The target is a polar amino acid transport system permease protein from Streptomycetaceae, or possibly one domain of it. Its binding site spans helices, strands and loops, mixing tyrosines and charged side chains with patches of proline and glycine.

Target sequence: MTSAPQRTATAPQPVTSAPQQPTPTPELTVIEVTVADPRVRPLLRELGHEYTERYGKDAHAEISRYPDEEFTPAYGGLLLLLLERGEAVAGGAFRRYDAETAELKRIWTHSAARRRGLGRRVVAELEREAAARGYRRVYLTTGPRQPEARGLYLATGYTPLFDTGADPETIGPLPFEKHLTPFEEHLTPATPGKAPAP

Starting minibinder, 77 residues: VSDRPDPTPEELAELERAYERELREALAEAAREAGGPLGPDARLAVENRHRHRFMHRNKERMVRRGRISYFLLQFFL

Here is the predicted structure of the unmutated complex.
Amino acid sequence: MTSAPQRTATAPQPVTSAPQQPTPTPELTVIEVTVADPRVRPLLRELGHEYTERYGKDAHAEISRYPDEEFTPAYGGLLLLLLERGEAVAGGAFRRYDAETAELKRIWTHSAARRRGLGRRVVAELEREAAARGYRRVYLTTGPRQPEARGLYLATGYTPLFDTGADPETIGPLPFEKHLTPFEEHLTPATPGKAPAP
Amino acid sequence: VSDRPDPTPEELAELERAYERELREALAEAAREAGGPLGPDARLAVENRHRHRFMHRNKERMVRRGRISYFLLQFFL
């Protein structure tokens, strides 16, 4: 069991790497937050609006189905944001689905930041964190009117668990899974009562 | 099956209450079969199975021309 999640992921990259590109890319910072963090509000607002536009109901209930604590490390979950100049431009979460499986939820790219590969980046960061916490599998469902998400998961190695030849509207929930390659890490060297968190 | 009206708020509330009641019953049955309280992962297994069964059982009652009912959307997005 790992001693701690990788909170200082490689996302807050220093400028120490030599700038070899003709056009510098703005630096993105990956942060771990709770649903209560004010910087999560654009995610909640925009997902709610998107669901209403695509599925015909104006409702905040689609976001509140799962208790907030399920997206925290204490309950086996996580919520990440990608920040650009302090502003959330993408984010996503997972919750514990079973002993070896994390379930992705709330995958979002800010409407002003689309078509930059940020959804792919968020999913990769969540997969890395899930693997670091010992999960061996990622599961998710998406809706029949989320073709961008379907394309993202197919392009990033997810296996559809539904008949891809059937009309998505008749299926409803479109489940996917991906098996994670475990990354071996050293175990925590001391007992919990004597080793401070890193 | 094809041109059903959208559910009313009252129908959605009844569906939510049915979901919660049936989940409680499934958890109680699983605990009896286990001979005691369920561990966290055993509870998750019951909850996951109930969610999938409930969604599939009810999607045809709530689907109108390919629309997904607002209530069922909560479980997969």

All structures and binding changes here come from a computational model that scores predicted interfaces, and none is measured. Each step makes substitutions in the template, the best binder so far.

## Step 1: R51E/Q74L/F76I

R51E/Q74L/F76I is predicted to destabilize the complex greatly. In the template, R51 on helix 2 hydrogen-bonds to target Y66 and forms a salt bridge with target E103. On helix 3, Q74 lies against target E62 and R65, and F76 against target T141–P144 and P173. The variant cannot be placed reliably. Charge reversal beside target E103 is one plausible cause, but any of the substitutions could contribute.

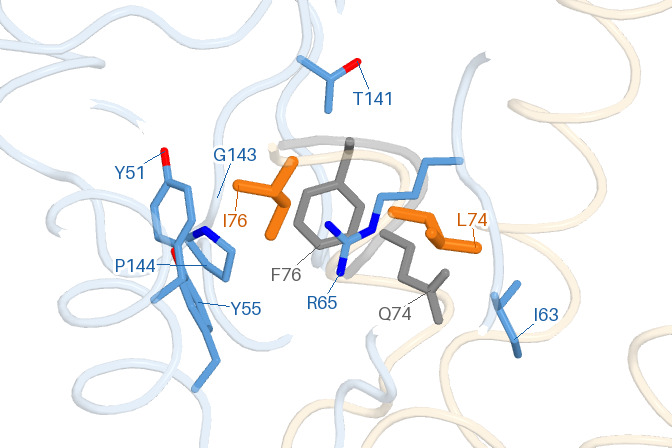
F76I and Q74L near target R65, T141 and P144, with old side chains gray, new ones orange and target residues blue. Dashes in these pictures mark polar contacts in a single prediction; the description keeps to bonds found in a majority of the models.

## Step 2: R51T/K59W

With R51T/K59W, predicted binding is essentially unchanged, and the template stays. T51 loses the arginine's contacts. Further along helix 2, K59 contacts target I171, whereas W59 covers target P144, G172 and P173 and hydrogen-bonds to the target E169 backbone. The binder shifts, and the new aromatic packing may offset the lost polar bonds.

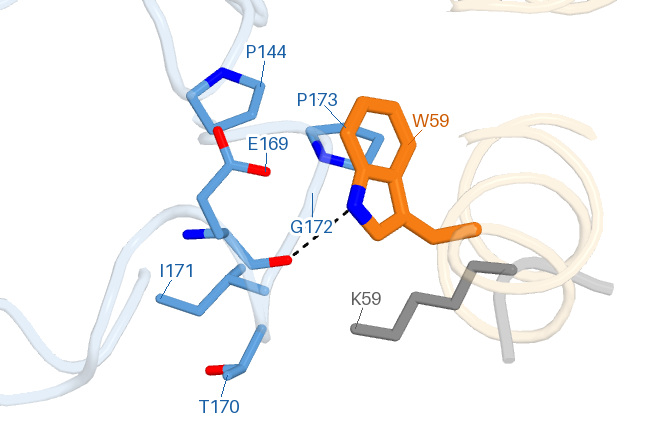
K59W beside target P144 and E169–P173.

## Step 3: N48L/F75W

N48L/F75W is computed to be highly unfavorable. N48 on helix 2 hydrogen-bonds to the backbone of target Y97, while the backbone of F75 on helix 3 bonds to target Y66. No dependable arrangement emerges for the variant. Leucine cannot replace the amide's bond and tryptophan may be too bulky, but their effects cannot be separated.

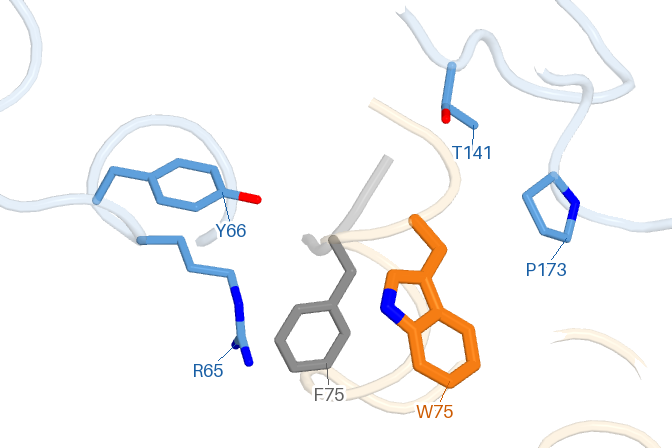
F75W near target R65, Y66, T141 and P173.

## Step 4: P7Q/F76M

P7Q/F76M is about neutral by the score and is not kept. Loop position 7 holds no lasting contact either way. M76 still lies against target P144 and P173, and its backbone bonds to that of target T142 and G143. A flexible hydrophobic side chain apparently can stand in for the ring here.

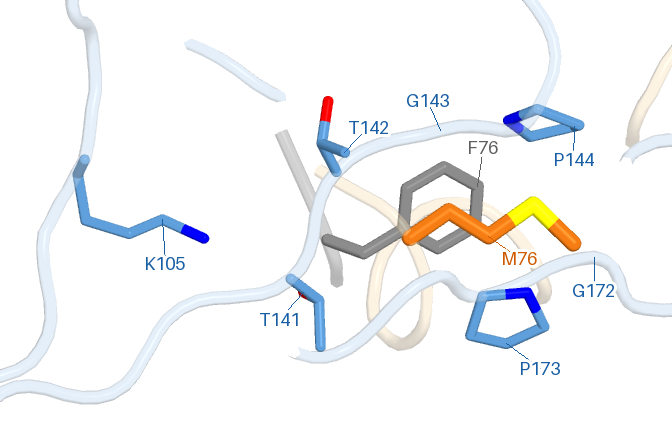
F76M among target T141–P144, G172 and P173.

## Step 5: G66R/F76N

G66R/F76N gives a predicted loss. Binder loop position 66 only grazes the target, before and after. N76 gives up the phenylalanine's packing and its backbone bond to target T141, which suggests that a small polar residue fills this space less well than phenylalanine or methionine.

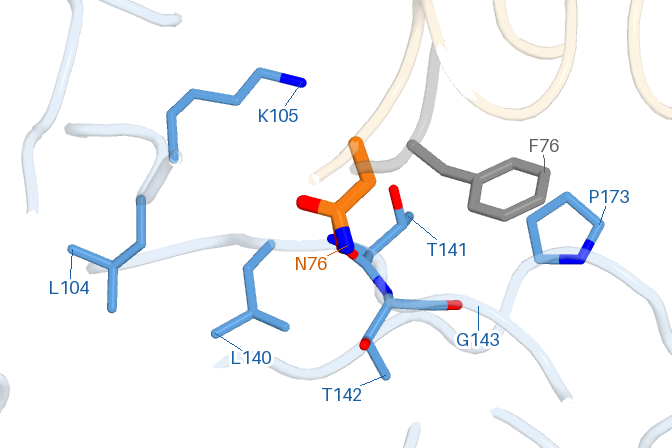
F76N near target K105, L140–G143 and P173.

## Step 6: E16F/Y19Q

Predicted binding is reduced by E16F/Y19Q. On helix 1, F16 gains packing against target R65 while Q19 loses it. The relocated ring may be an imperfect replacement, since binder R51 also loses its salt bridge to target E103, and Q74 leaves target R65.

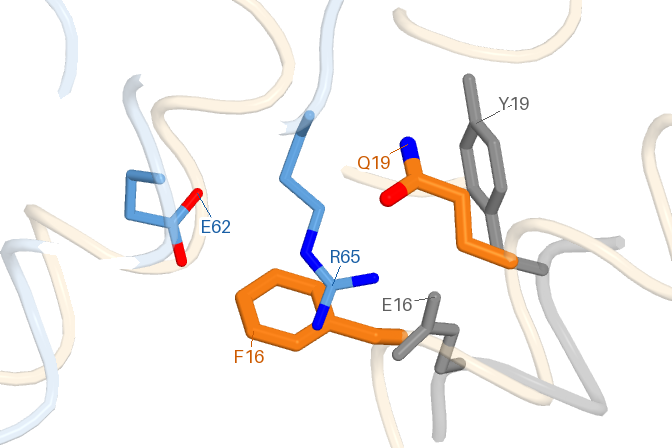
E16F and Y19Q near target E62 and R65.

## Step 7: D6K/F75Y

D6K/F75Y is predicted to stabilize the complex and becomes the template. Loop position 6 has no stable partner before or after. Y75 keeps the backbone bond to target Y66 and adds packing against target R65. Binder L73 gains target P144 and P173, while F76 releases target G143 and P144. Tyrosine's polar-tipped ring may suit the neighboring arginine, though its effect is not isolated from that of K6.

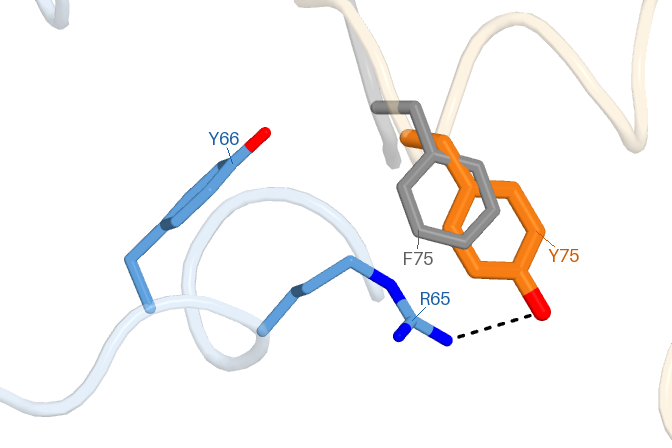
F75Y beside target R65 and Y66.

## Step 8: N48S/Y70R

N48S/Y70R is far inferior by the score. In the template, N48 bonds to target Y97, and Y70 on helix 3 rests on target Y55. Serine may be too short for the first role and arginine a poor substitute for the ring, but the variant's placement is too uncertain to tell.

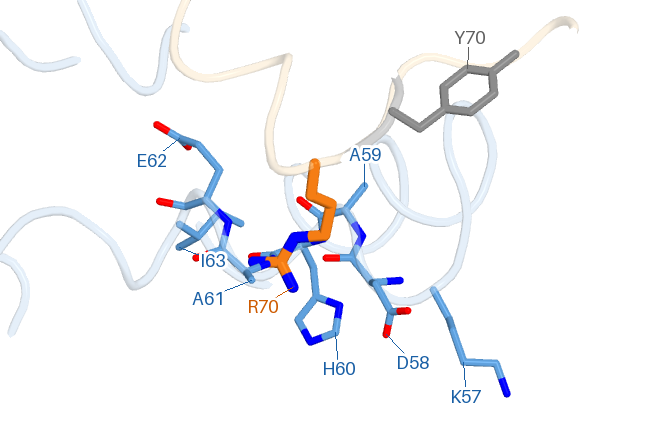
Y70R, overlaid on the template's pose, near target K57–I63.

## Step 9: E20Y/D41Q/Y70E

A large predicted loss follows E20Y/D41Q/Y70E. E20 on helix 1 has no persistent contact in this template, but D41 on helix 2 forms a salt bridge with target R96. Neutralizing D41 and replacing the Y70 ring with a carboxylate could both be costly, although no trustworthy model of the new contacts results.

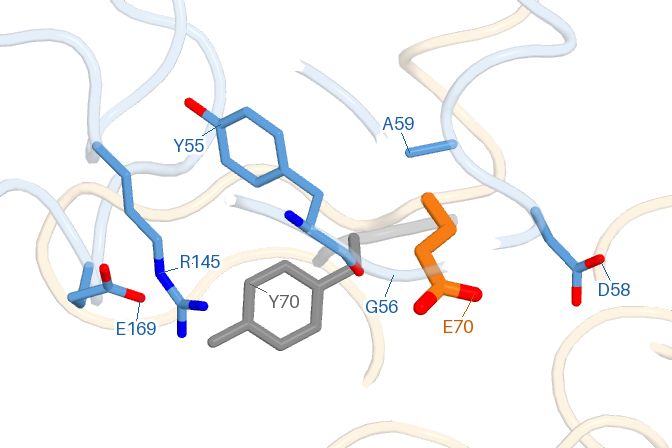
Y70E, overlaid on the template's pose, near target Y55, D58, R145 and E169.

## Step 10: V1M/L44F/L73F

V1M/L44F/L73F is computed to be strongly unfavorable. Terminal V1 has no regular partner. L44 on helix 2 meets target R96, and L73 on helix 3 fits against target Y55, P144 and P173. The variant finds no convincing position, perhaps because a rigid ring crowds one or both leucine sites.

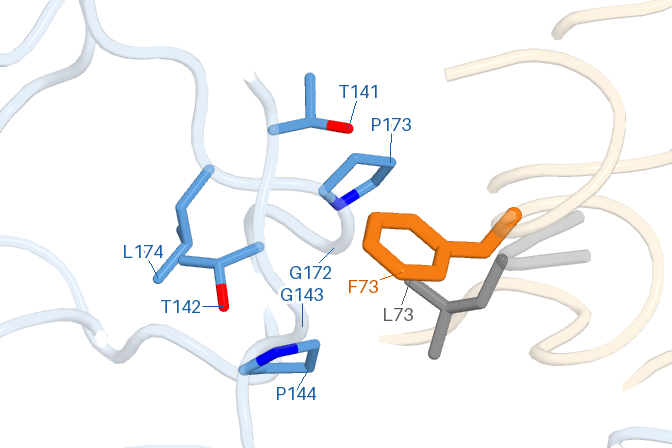
L73F near target T141–P144 and G172–L174.

## Step 11: D41G/H52F

D41G/H52F sharply reduces predicted binding. Glycine removes the charge that pairs with target R96 and may loosen helix 2. On the same helix, H52 lies against target Y139 and makes a hydrogen bond to target Y97 that a phenylalanine side chain cannot supply. Either loss could matter, and the new interface cannot be modelled with confidence.

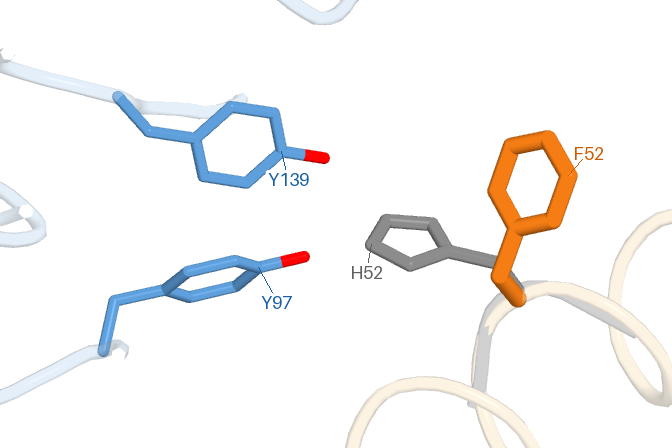
H52F, overlaid on the template's pose, beside target Y97 and Y139.

## Step 12: H56M/K59Y/I68N

H56M/K59Y/I68N yields a predicted gain, and all three are carried forward. Previously, these positions hardly engage the target. Now M56 on helix 2 reaches target P173 and P175, while Y59 covers target I171–P173 and hydrogen-bonds to the target E169 backbone. Loop residue N68 remains free. Proline rings and exposed glycine backbone plausibly suit the new helix 2 side chains.

The binder also shifts, so the benefit may be distributed. K6 pairs with target D58, N48 bonds to target R95 and Y70 to target E169, while H52 loses its bond to target Y97.

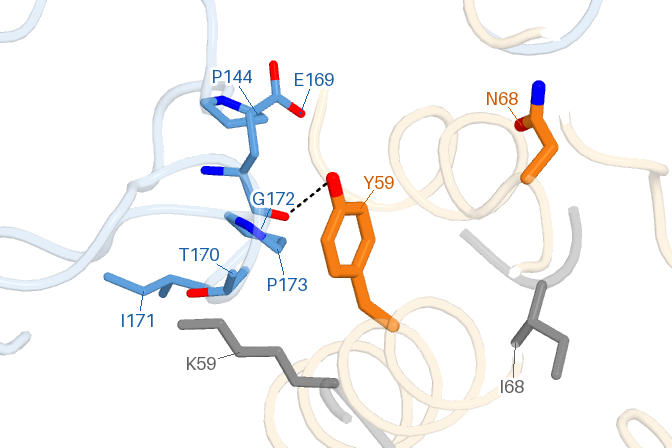
K59Y and I68N with target P144 and E169–P173, the old binder overlaid on the new pose.

## Step 13: R51L/E60L

R51L/E60L is inferior by the score. L51 loses the hydrogen bond to target Y66. On helix 2, L60 meets target I171 where E60 had no partner, but neighboring Y59 loses its bond to target E169. The added hydrophobic contact seems insufficient to repay the lost bonds, even with a positive charge removed from beside target R95.

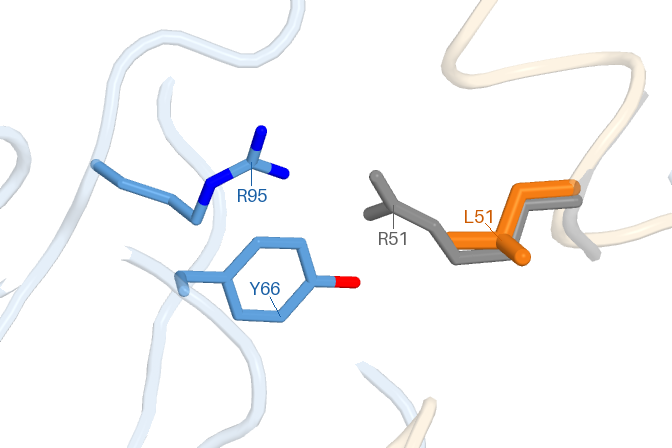
R51L near target Y66 and R95.

## Step 14: D41E/M56Q/Y59W

D41E/M56Q/Y59W is predicted to destabilize the complex severely. E41 preserves the salt bridge to target R96, and W59 retains the tyrosine's contacts while adding target P144. Polar Q56, however, only brushes the target prolines, and in the shifted complex binder L73 loses target P144 and P173. The cost may lie in that lost packing; step 2 cautions against blaming tryptophan alone.

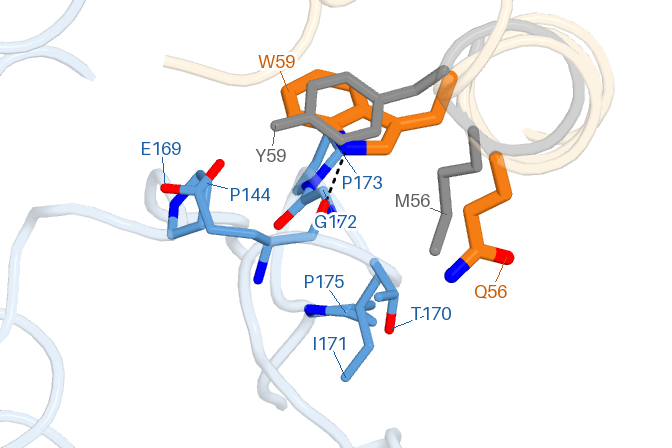
Y59W and M56Q near target P144, E169–P173 and P175.

## Step 15: R49L/L77G

R49L/L77G brings a large predicted loss. R49 on helix 2 has only a glancing contact with target Y97 to lose. At the C-terminus, G77 makes backbone bonds to target Y66 and K105 but lacks the leucine's packing against target Y51. Binder Y75 and F76 also lose backbone bonds, suggesting that L77 helps seat the end of helix 3.

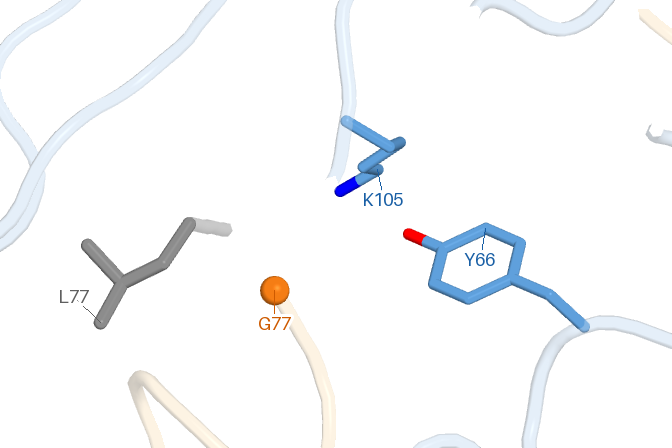
L77G near target Y66 and K105, the old binder overlaid on the new pose.

## Step 16: L73Y/F76M

Predicted binding falls steeply with L73Y/F76M. In the template, these residues together cover target Y55, T141, P144 and P173. After the binder shifts, both merely skim target R65. Since M76 is tolerated in step 4, the larger Y73 is the likelier cause, consistent with step 10, although the templates differ.

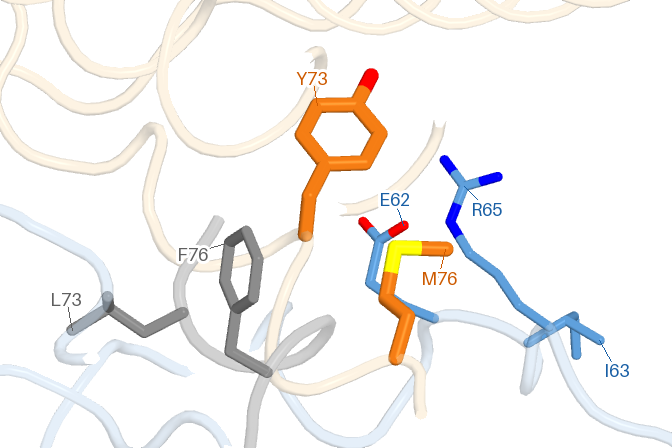
F76M and L73Y near target E62, I63 and R65, the old binder overlaid on the new pose.

## Step 17: L44Q/Y75L/L77F

L44Q/Y75L/L77F is computed to be very unfavorable. The template sets L44 against target R96 and Y97, the Y75 backbone against target Y66, and L77 against target Y51. Added polarity at 44 or altered shapes near the C-terminus could disrupt these contacts, but without a reliable structure the cause stays open.

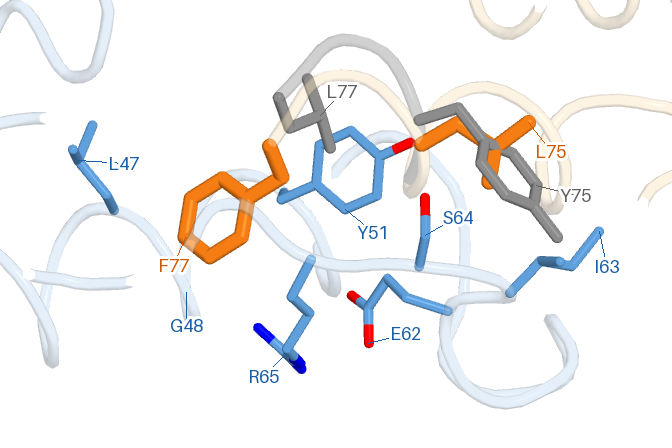
L77F and Y75L near target Y51 and E62–R65.

## Step 18: E16R/F71V

E16R/F71V is superior by the score and is kept. Position 16 on helix 1 has no consistent target contact either way, and V71 on helix 3 drops a marginal one with target D58. Binder M56 also loses target P173. These contacts do not explain the predicted gain.

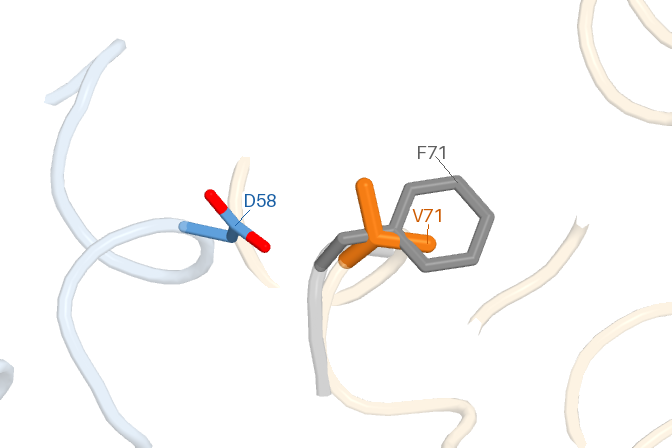
F71V near target D58.

## What the predictions favor

The best design comes from step 18 and carries D6K/E16R/H56M/K59Y/I68N/F71V/F75Y. It is far superior to the start by the score, and its interface is predicted with confidence.

Final sequence: VSDRPKPTPEELAELRRAYERELREALAEAAREAGGPLGPDARLAVENRHRHRFMMRNYERMVRRGRNSYVLLQYFL

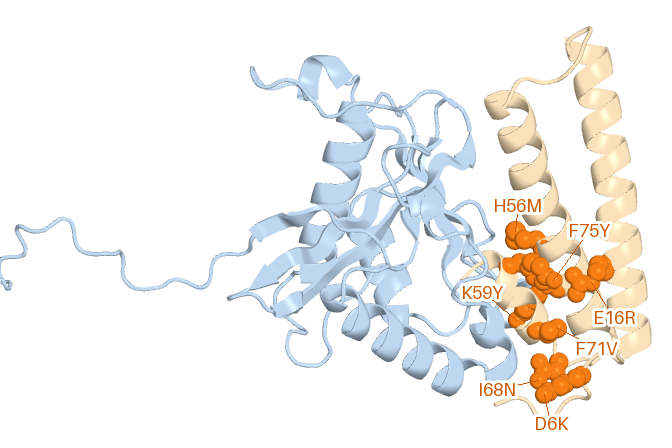
The final complex, with the target pale blue, the binder pale orange and substituted side chains as orange spheres.

Because the substitutions come in groups, preferences at single positions are inferences. Along helix 2, the predictions favor a mostly polar face: an acid at 41 for target R96, leucine at 44 against target R96 and Y97, asparagine at 48 for target R95 and Y97, arginine at 51 for target Y66 and E103, and histidine at 52 for target Y139. Further along, they favor methionine at 56 and tyrosine at 59 over target I171–P175.

Around helix 3, they favor tyrosine at 70 for target Y55, R145 and E169, and at 75 for target R65. Hydrophobic residues complete the interface: leucine at 73 against target Y55, P144 and P173, phenylalanine or possibly methionine at 76 beside target P173, and leucine at 77 against target Y51 and Y55.

The predictions disfavor stripping helix 2 of its polar bonds, placing aromatic rings at 73, charges at 70 or polar amides at 56 or 76, and removing the side chain at 77.